# Shaping a minibinder for a DinB-like protein

A tryptophan stands out at the binding site of this target, a DinB-like domain-containing protein from Bacteroidota, and two helices of a 79-residue minibinder gather around its ring. All structures and binding effects here come from computation, and none has been measured.

Target: MMRIGRPNLDDAPAWYGYFFDLAPGDDLLEALENSKQYTLELMSTIPAEKEDFAYAEGKWTIKQAFIHLADEERYYAYKAFCYSRQTNVHLEIPMGENYAKDFNVSKRSFKDITDDYLAVRNATIILFKGMSNEMLDFKDFPVTPTYTARSLGWFAVGHNLHHCKLIKEKYLGQ

Starting binder: SEVYKLLLNYIKNDKSIPEAVFDPLSFLNDYAASEDSDDSDEDKIDKKLVIEILKVIIKNFDGKIKKRAKKILKKVKKN

Folding the sequences together gives this model.
Amino acid sequence: MMRIGRPNLDDAPAWYGYFFDLAPGDDLLEALENSKQYTLELMSTIPAEKEDFAYAEGKWTIKQAFIHLADEERYYAYKAFCYSRQTNVHLEIPMGENYAKDFNVSKRSFKDITDDYLAVRNATIILFKGMSNEMLDFKDFPVTPTYTARSLGWFAVGHNLHHCKLIKEKYLGQ
Amino acid sequence: SEVYKLLLNYIKNDKSIPEAVFDPLSFLNDYAASEDSDDSDEDKIDKKLVIEILKVIIKNFDGKIKKRAKKILKKVKKN
């Protein structure tokens, strides 16, 4: 199986570099699998009494933070899919007050949230397995910042690990 | 602090299309919703950078982007 190497830094907005630095390794499929296992392990450590905890008004609960991971990955995976098919996409990423208020958090179990994350990540892995180098590196979009499916995949790993780091440090005191 | 310095430079230097700002806005909203502002020097530096980025966006963009930046700025200052 072909290795999906790291992106050219010119194939992403410059600020994405922070996220690329968080994502270890030289193969995206391995990085997706490893960050999946890391995240599932972190989820397994969350005490039941902290699942609905938010330390201040306007901050996410731990449940909402993990819902965010799946929601954002859907967006970046869809964008990567579109670019791999030579299609520009103009989607607003879900954010802000509506995003937090409309999580339906009180009706979702932590198991449901874990299953959602797992399903989304597994779909992302399969999506990238089906890409050729031509699909991974297509970037002929004259009106948007440069992205490639390759750079979006590596960003998704970095973004996932960024939020895992924040959850550990800010919510769990680790 | 590294990412916010990079983001500030990006926003100041890339004004070609409004769509370029939606990913930054999402990330700044995540800061407002998920990060704890506390007494650490790093957290204080990050808050200042985020506020500066949002002010640059508000100054240079209109419509939905400006409205979203203002909402996020209000959240950040509330904390």

Binder helix 1 lies against target Trp15, Tyr18 and Phe19, while helix 2 runs from Trp15 to target Trp60 and His163. Each variant is built on and compared with the working design, the best so far.

## Variant 1

Does F22W/D30N/Y31N improve binding?

Prediction: No, binding is far worse. Binder Phe22 originally rests on target Glu92, and binder Asp30 hydrogen-bonds to target His68. The variant has no reliable placement, so the responsible replacement is unclear.

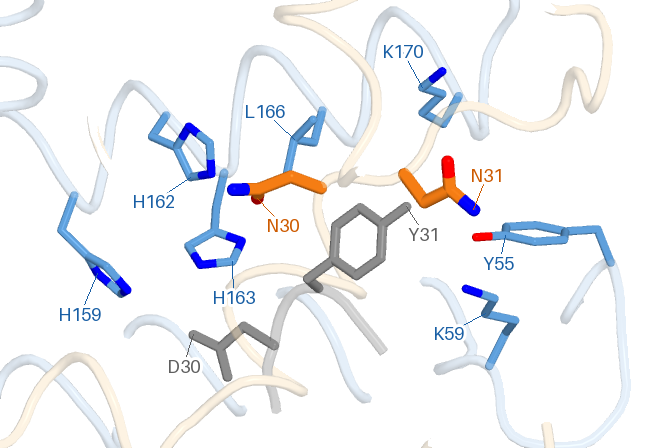
D30N/Y31N overlaid on the earlier pose near target Lys59 and His163, with old side chains gray, new ones orange and target residues blue. Only one of the repeated predictions is pictured each time, with dashes for its possible hydrogen bonds; a bond that most other predictions lack is treated as absent in the text.

## Variant 2

Would I regret ordering Y10I/A33L/K78R?

Prediction: Probably, as binding weakens. Binder Tyr10 spans target Pro13 and Trp15, whereas the smaller isoleucine reaches only Trp15, a possible cause. Binder Leu33 keeps alanine's contacts with target Trp60, and position 78 stays off the interface.

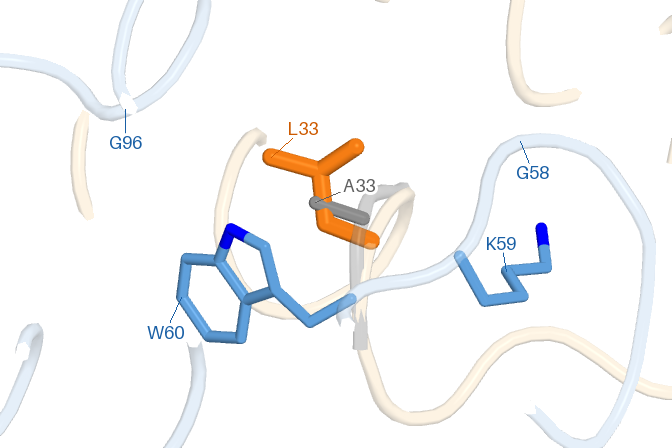
A33L beside target Lys59 and Trp60.

## Variant 3

Will the target be held less tightly after Y10W/E19N/D30L?

Prediction: Yes, less tightly. Binder Trp10 preserves tyrosine's contacts, but Asn19 only grazes target His90, where glutamate packed. Binder Leu30 cannot make aspartate's hydrogen bond to target His68, which may contribute.

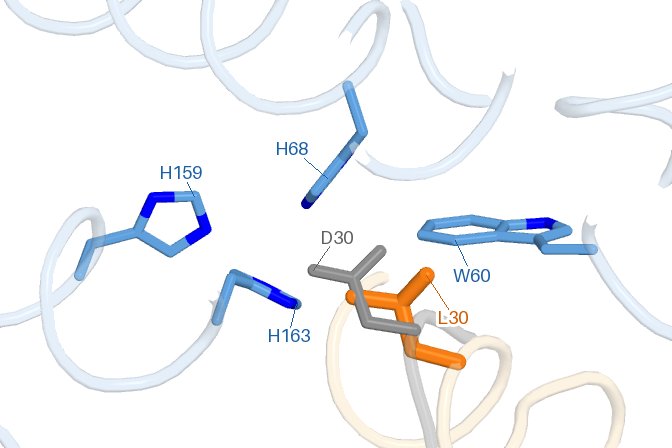
D30L among target Trp60, His68 and His163.

## Variant 4

Does D23H/F27N/D36E make a better binder?

Prediction: No, a much weaker one, with no dependable pose. Binder Asp23 normally hydrogen-bonds to target Tyr16 and Tyr147, while binder Phe27 covers target Trp15, Phe19 and His162. A small, polar asparagine probably suits that aromatic patch poorly, though it is not tested alone.

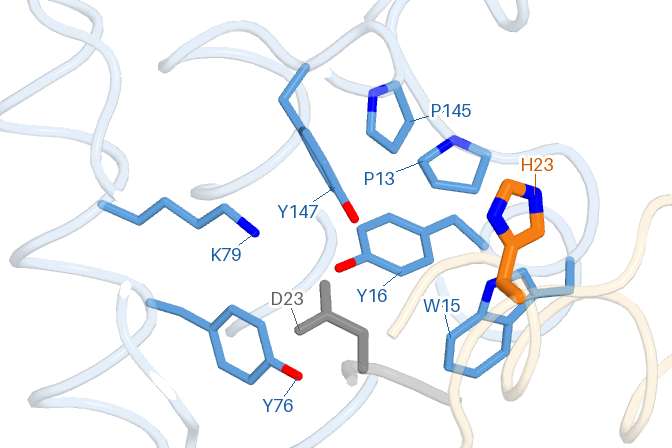
D23H superimposed on the earlier pose near target Tyr16 and Tyr147.

## Variant 5

Is E2K/I17E/L25G an order I would regret?

Prediction: Probably, since binding falls sharply. The binder shifts to another pose, and its positions 2 and 25 lose their respective contacts with target Tyr18 and Met95. Glycine may also loosen helix 2.

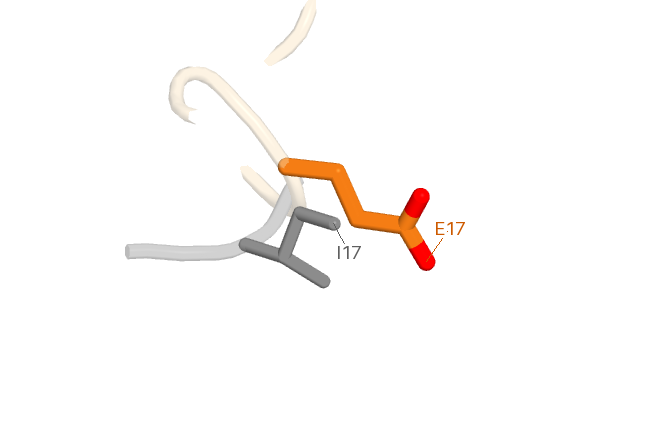
I17E with the old binder laid onto the new pose and no target residue close enough to draw.

## Variant 6

Does the grip loosen with D30E/E35S/V56I?

Prediction: Yes, it loosens. The binder sits differently, with position 30 leaving target His68 and His163 to hydrogen-bond with Trp15, Tyr16 and Tyr147. Binder position 35 loses its backbone bonds to target Tyr55 and Lys59. Keeping the charge at position 30 does not preserve the pose in this combination.

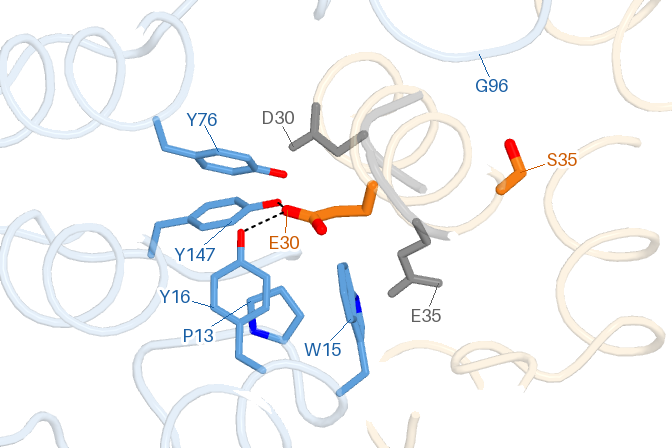
D30E/E35S near target Trp15, Tyr16 and Gly96, with the old binder laid onto the new pose.

## Variant 7

Does binding go up with N29W/A33Q/E35R?

Prediction: No, it drops steeply, and the binder's placement becomes uncertain. The original residues lie against target Met95, Trp60 and Leu166, respectively. Added bulk, or a positive charge near target Lys59, could be the difficulty.

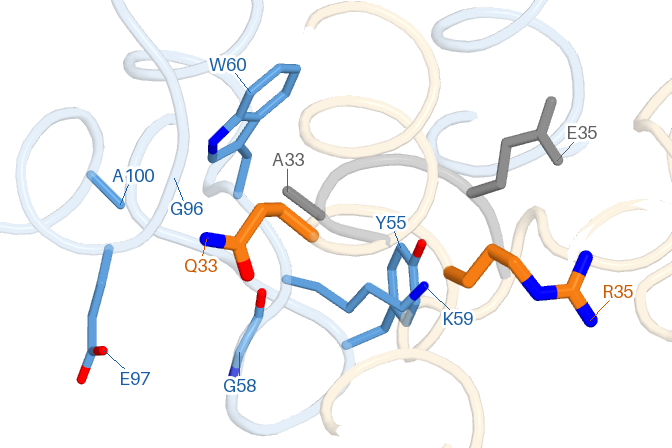
A33Q/E35R overlaid on the earlier pose near target Tyr55, Lys59 and Trp60.

## Variant 8

Would I be sorry to choose L6F/Y10I/N29H?

Prediction: Probably, as binding is far weaker. No convincing pose emerges. Binder Leu6 and Tyr10 both lean on target Trp15 in the working design, so reshaping them together may spoil that fit.

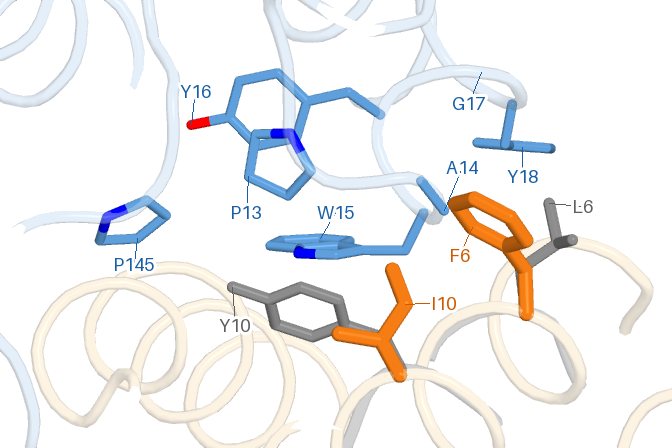
L6F/Y10I set on the earlier pose beside target Pro13 and Trp15.

## Variant 9

Will binding be weaker after E2D/D23N?

Prediction: Yes, much weaker, without a trustworthy pose. Both replacements look mild, but one shortens the binder side chain resting on target Tyr18 and the other neutralizes the partner of target Tyr16 and Tyr147. That charge may matter, with target Lys79 nearby.

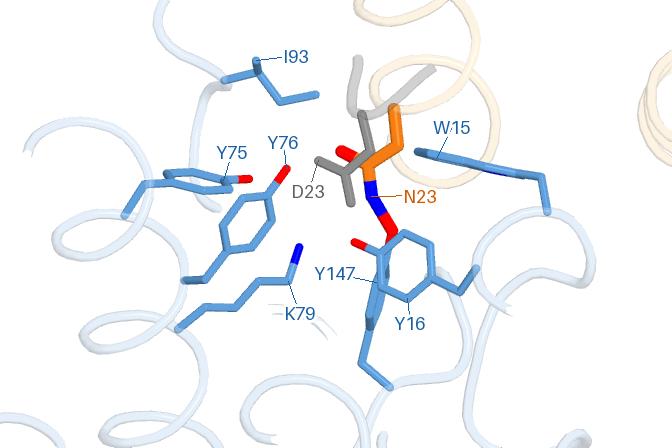
D23N among target Tyr16, Lys79 and Tyr147.

## Variant 10

Does S26Q/N29I strengthen binding?

Prediction: No, it weakens it greatly. Binder Ser26 hydrogen-bonds to target Glu72 and fits against Ile93, where glutamine may be too long. With the pose unresolved and binder Asn29 also replaced, this remains an inference.

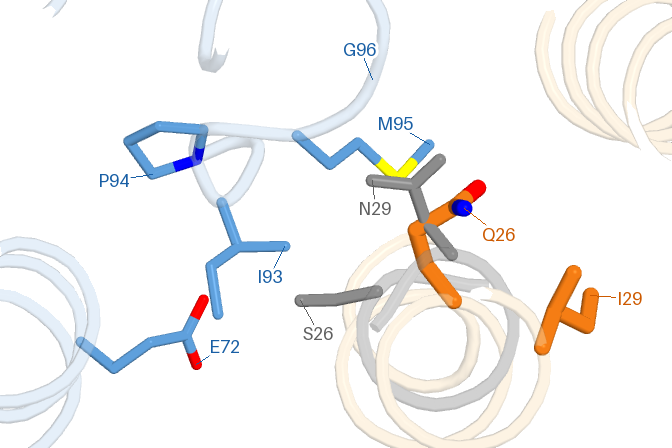
S26Q/N29I overlaid on the earlier pose near target Glu72, Ile93 and Met95.

## Variant 11

Would I regret picking L7D/I17T/A20G?

Prediction: Probably, because binding is far poorer. The binder cannot be placed reliably. Its Leu7 ordinarily touches target Trp15, a ring likely to prefer hydrocarbon to a charge, and its Ala20 offers target Pro145 a methyl group that glycine lacks.

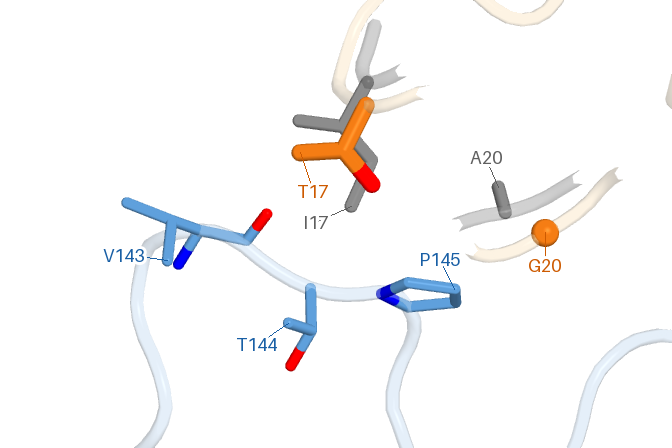
I17T/A20G superimposed on the earlier pose beside target Thr144 and Pro145.

## Variant 12

Is the target bound less tightly with K15D/I65L?

Prediction: Yes, far less tightly, and no clear pose is found. Neither original binder residue touches the target steadily, so the contacts do not explain this result.

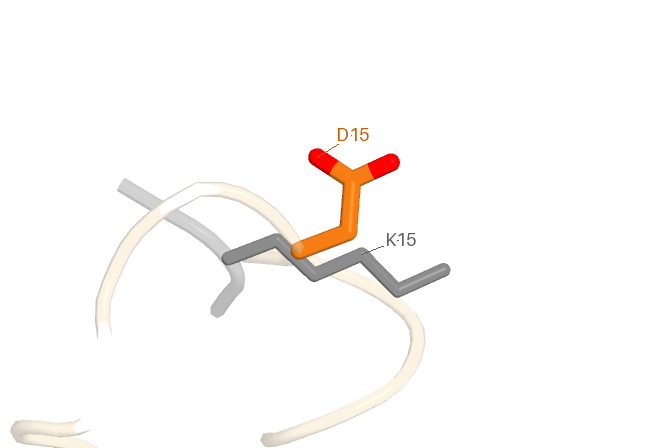
K15D laid onto the earlier pose, with no target residue near enough to show.

## Variant 13

Does S34E/D36Q help the binder hold the target?

Prediction: Yes, binding improves, and this becomes the working design. Binder Glu34 keeps serine's contacts with target Tyr55 and Trp60, reaches Leu166 and Tyr171, and hydrogen-bonds to His163. Its length and carboxylate seem to suit this pocket. The credit cannot be separated from binder Gln36, whose backbone bond moves from target Tyr55 to Lys59.

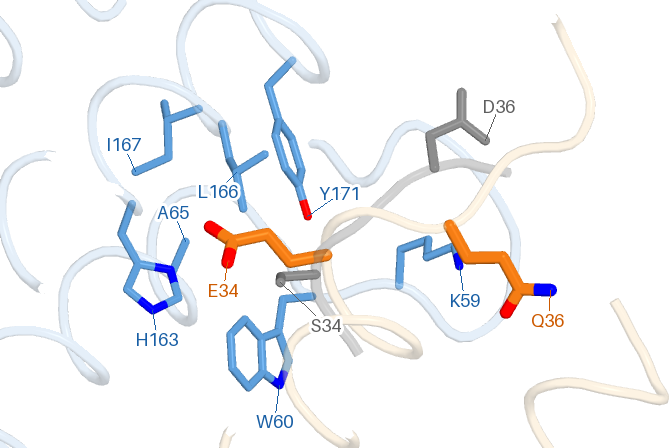
S34E/D36Q among target Lys59, Trp60, His163 and Leu166.

## Variant 14

Is S16Q/K71T a choice I would regret?

Prediction: Probably, as binding declines heavily and the pose becomes doubtful. Binder Ser16 has no lasting target contact, but Lys71 forms a salt bridge with target Glu97. Short, neutral threonine cannot supply that pairing, a plausible cost.

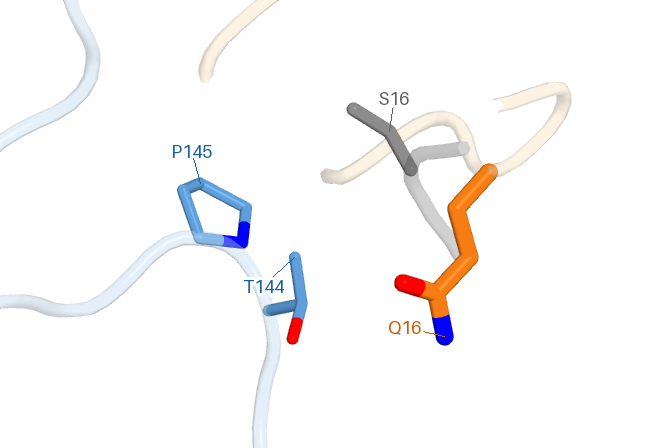
S16Q overlaid on the earlier pose near target Thr144 and Pro145.

## Variant 15

Will N29K/E34R weaken the hold on the target?

Prediction: Yes, greatly, leaving no credible pose. Binder Asn29 only brushes the target, whereas Glu34 hydrogen-bonds to target His163. A larger, positive arginine probably fits that pocket poorly, although the new lysine may contribute.

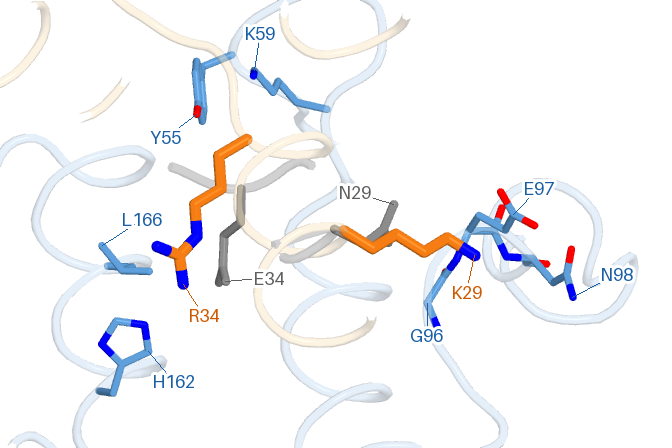
N29K/E34R set on the earlier pose near target Tyr55, Glu97 and Leu166.

## Variant 16

Does D14F/A33M give tighter binding?

Prediction: Yes, and both replacements are carried forward. Binder Phe14 settles against target Thr144 and Pro145, where aspartate had no steady contact. Binder Met33 retains alanine's packing and backbone hydrogen bond with target Trp60. Extra nonpolar surface at either position could explain the gain.

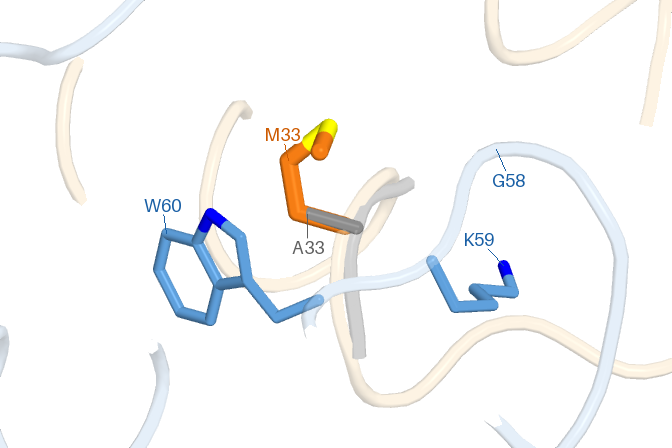
A33M beside target Gly58, Lys59 and Trp60.

## Variant 17

Would I be sorry to order S16G/P24V/F27I?

Prediction: No, binding improves, and all three join the working design. Binder Val24 stays on target Trp15 and, unlike proline, has a backbone NH available for hydrogen bonding. Binder Ile27 keeps target Trp15 and Phe19 but gives up His162.

Flexible Gly16 may help neighboring binder Ile17 form its new backbone bond to target Thr144. Binder Asp23 also trades target Tyr16 for Tyr75. No single replacement can be credited.

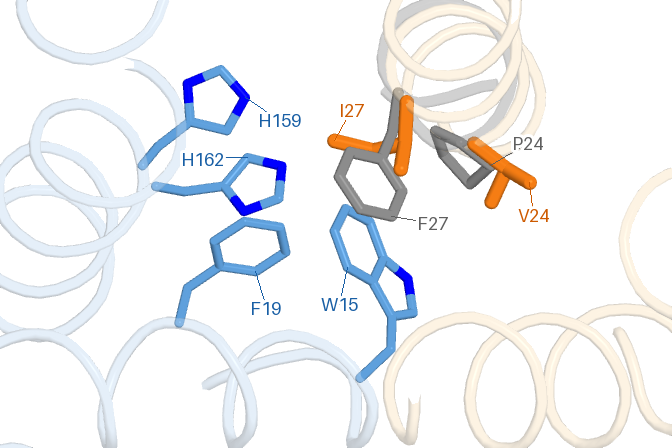
P24V/F27I near target Trp15, Phe19 and His162.

## Variant 18

Does A32G/R68F leave the target less tightly bound?

Prediction: Yes, by a wide margin. Binder Gly32 keeps the backbone bond to target Lys59. Binder Phe68 still touches target Met95 but loses arginine's salt bridge to Glu97, and binder positions 35 to 37 lose bonds to target Lys59 and Lys170. Lost charge and a more flexible helix are both possible causes.

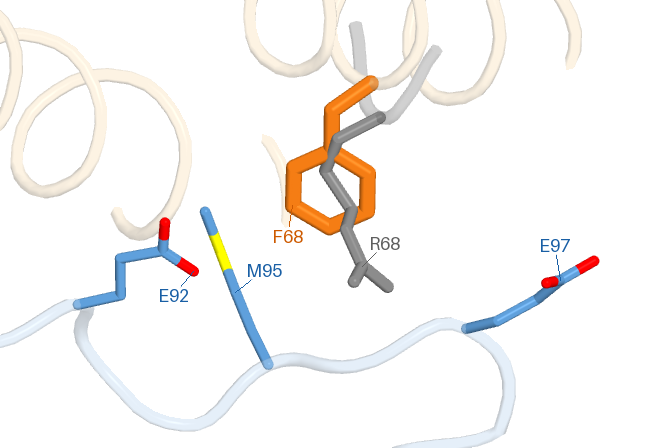
R68F near target Glu92, Met95 and Glu97.

## What does this target want from a binder?

Variant 17 is the best design overall, carrying D14F/S16G/P24V/F27I/A33M/S34E/D36Q, and is predicted to bind far better than the start.

Final binder: SEVYKLLLNYIKNFKGIPEAVFDVLSILNDYAMEEQSDDSDEDKIDKKLVIEILKVIIKNFDGKIKKRAKKILKKVKKN

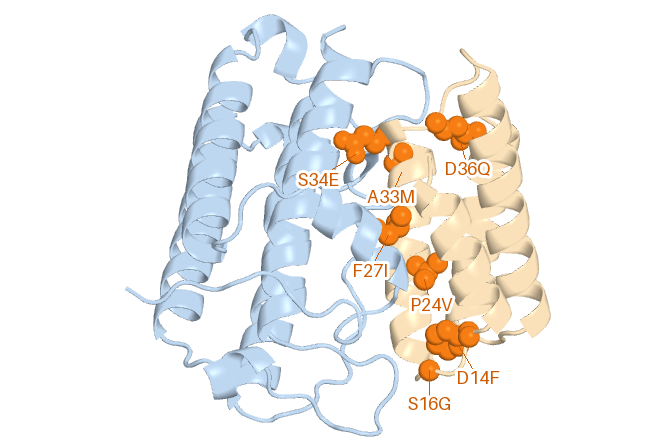
The whole final complex, with the target pale blue, the binder pale orange and side chains that differ from the start as orange spheres.

The predictions favor a largely nonpolar cover over target Trp15 and Phe19, supplied by binder Val3, Leu6, Leu7, Tyr10, Val24 and Ile27. Position 27 need not be aromatic.

Along helix 2, they favor polar groups of particular lengths. Binder Asp23 meets target Tyr75, Tyr147 and Lys79, and the small binder Ser26 meets target Glu72. Binder Asp30 bonds to target His68 and His163, while the longer binder Glu34 also reaches His163.

At the edges, the favored design makes backbone bonds from binder Ile17 to target Thr144 and from binder Met33 to target Trp60. Its positive Lys64, Arg68 and Lys71 pair with the acidic patch of target Glu92 and Glu97.

Every variant combines replacements, so advice on single positions is tentative. The predictions argue against small polar residues at binder positions 7 and 27, losing the acids at 23, 30 or 34, enlarging Ser26, removing positive charge at 68 or 71, and putting glycine within helix 2.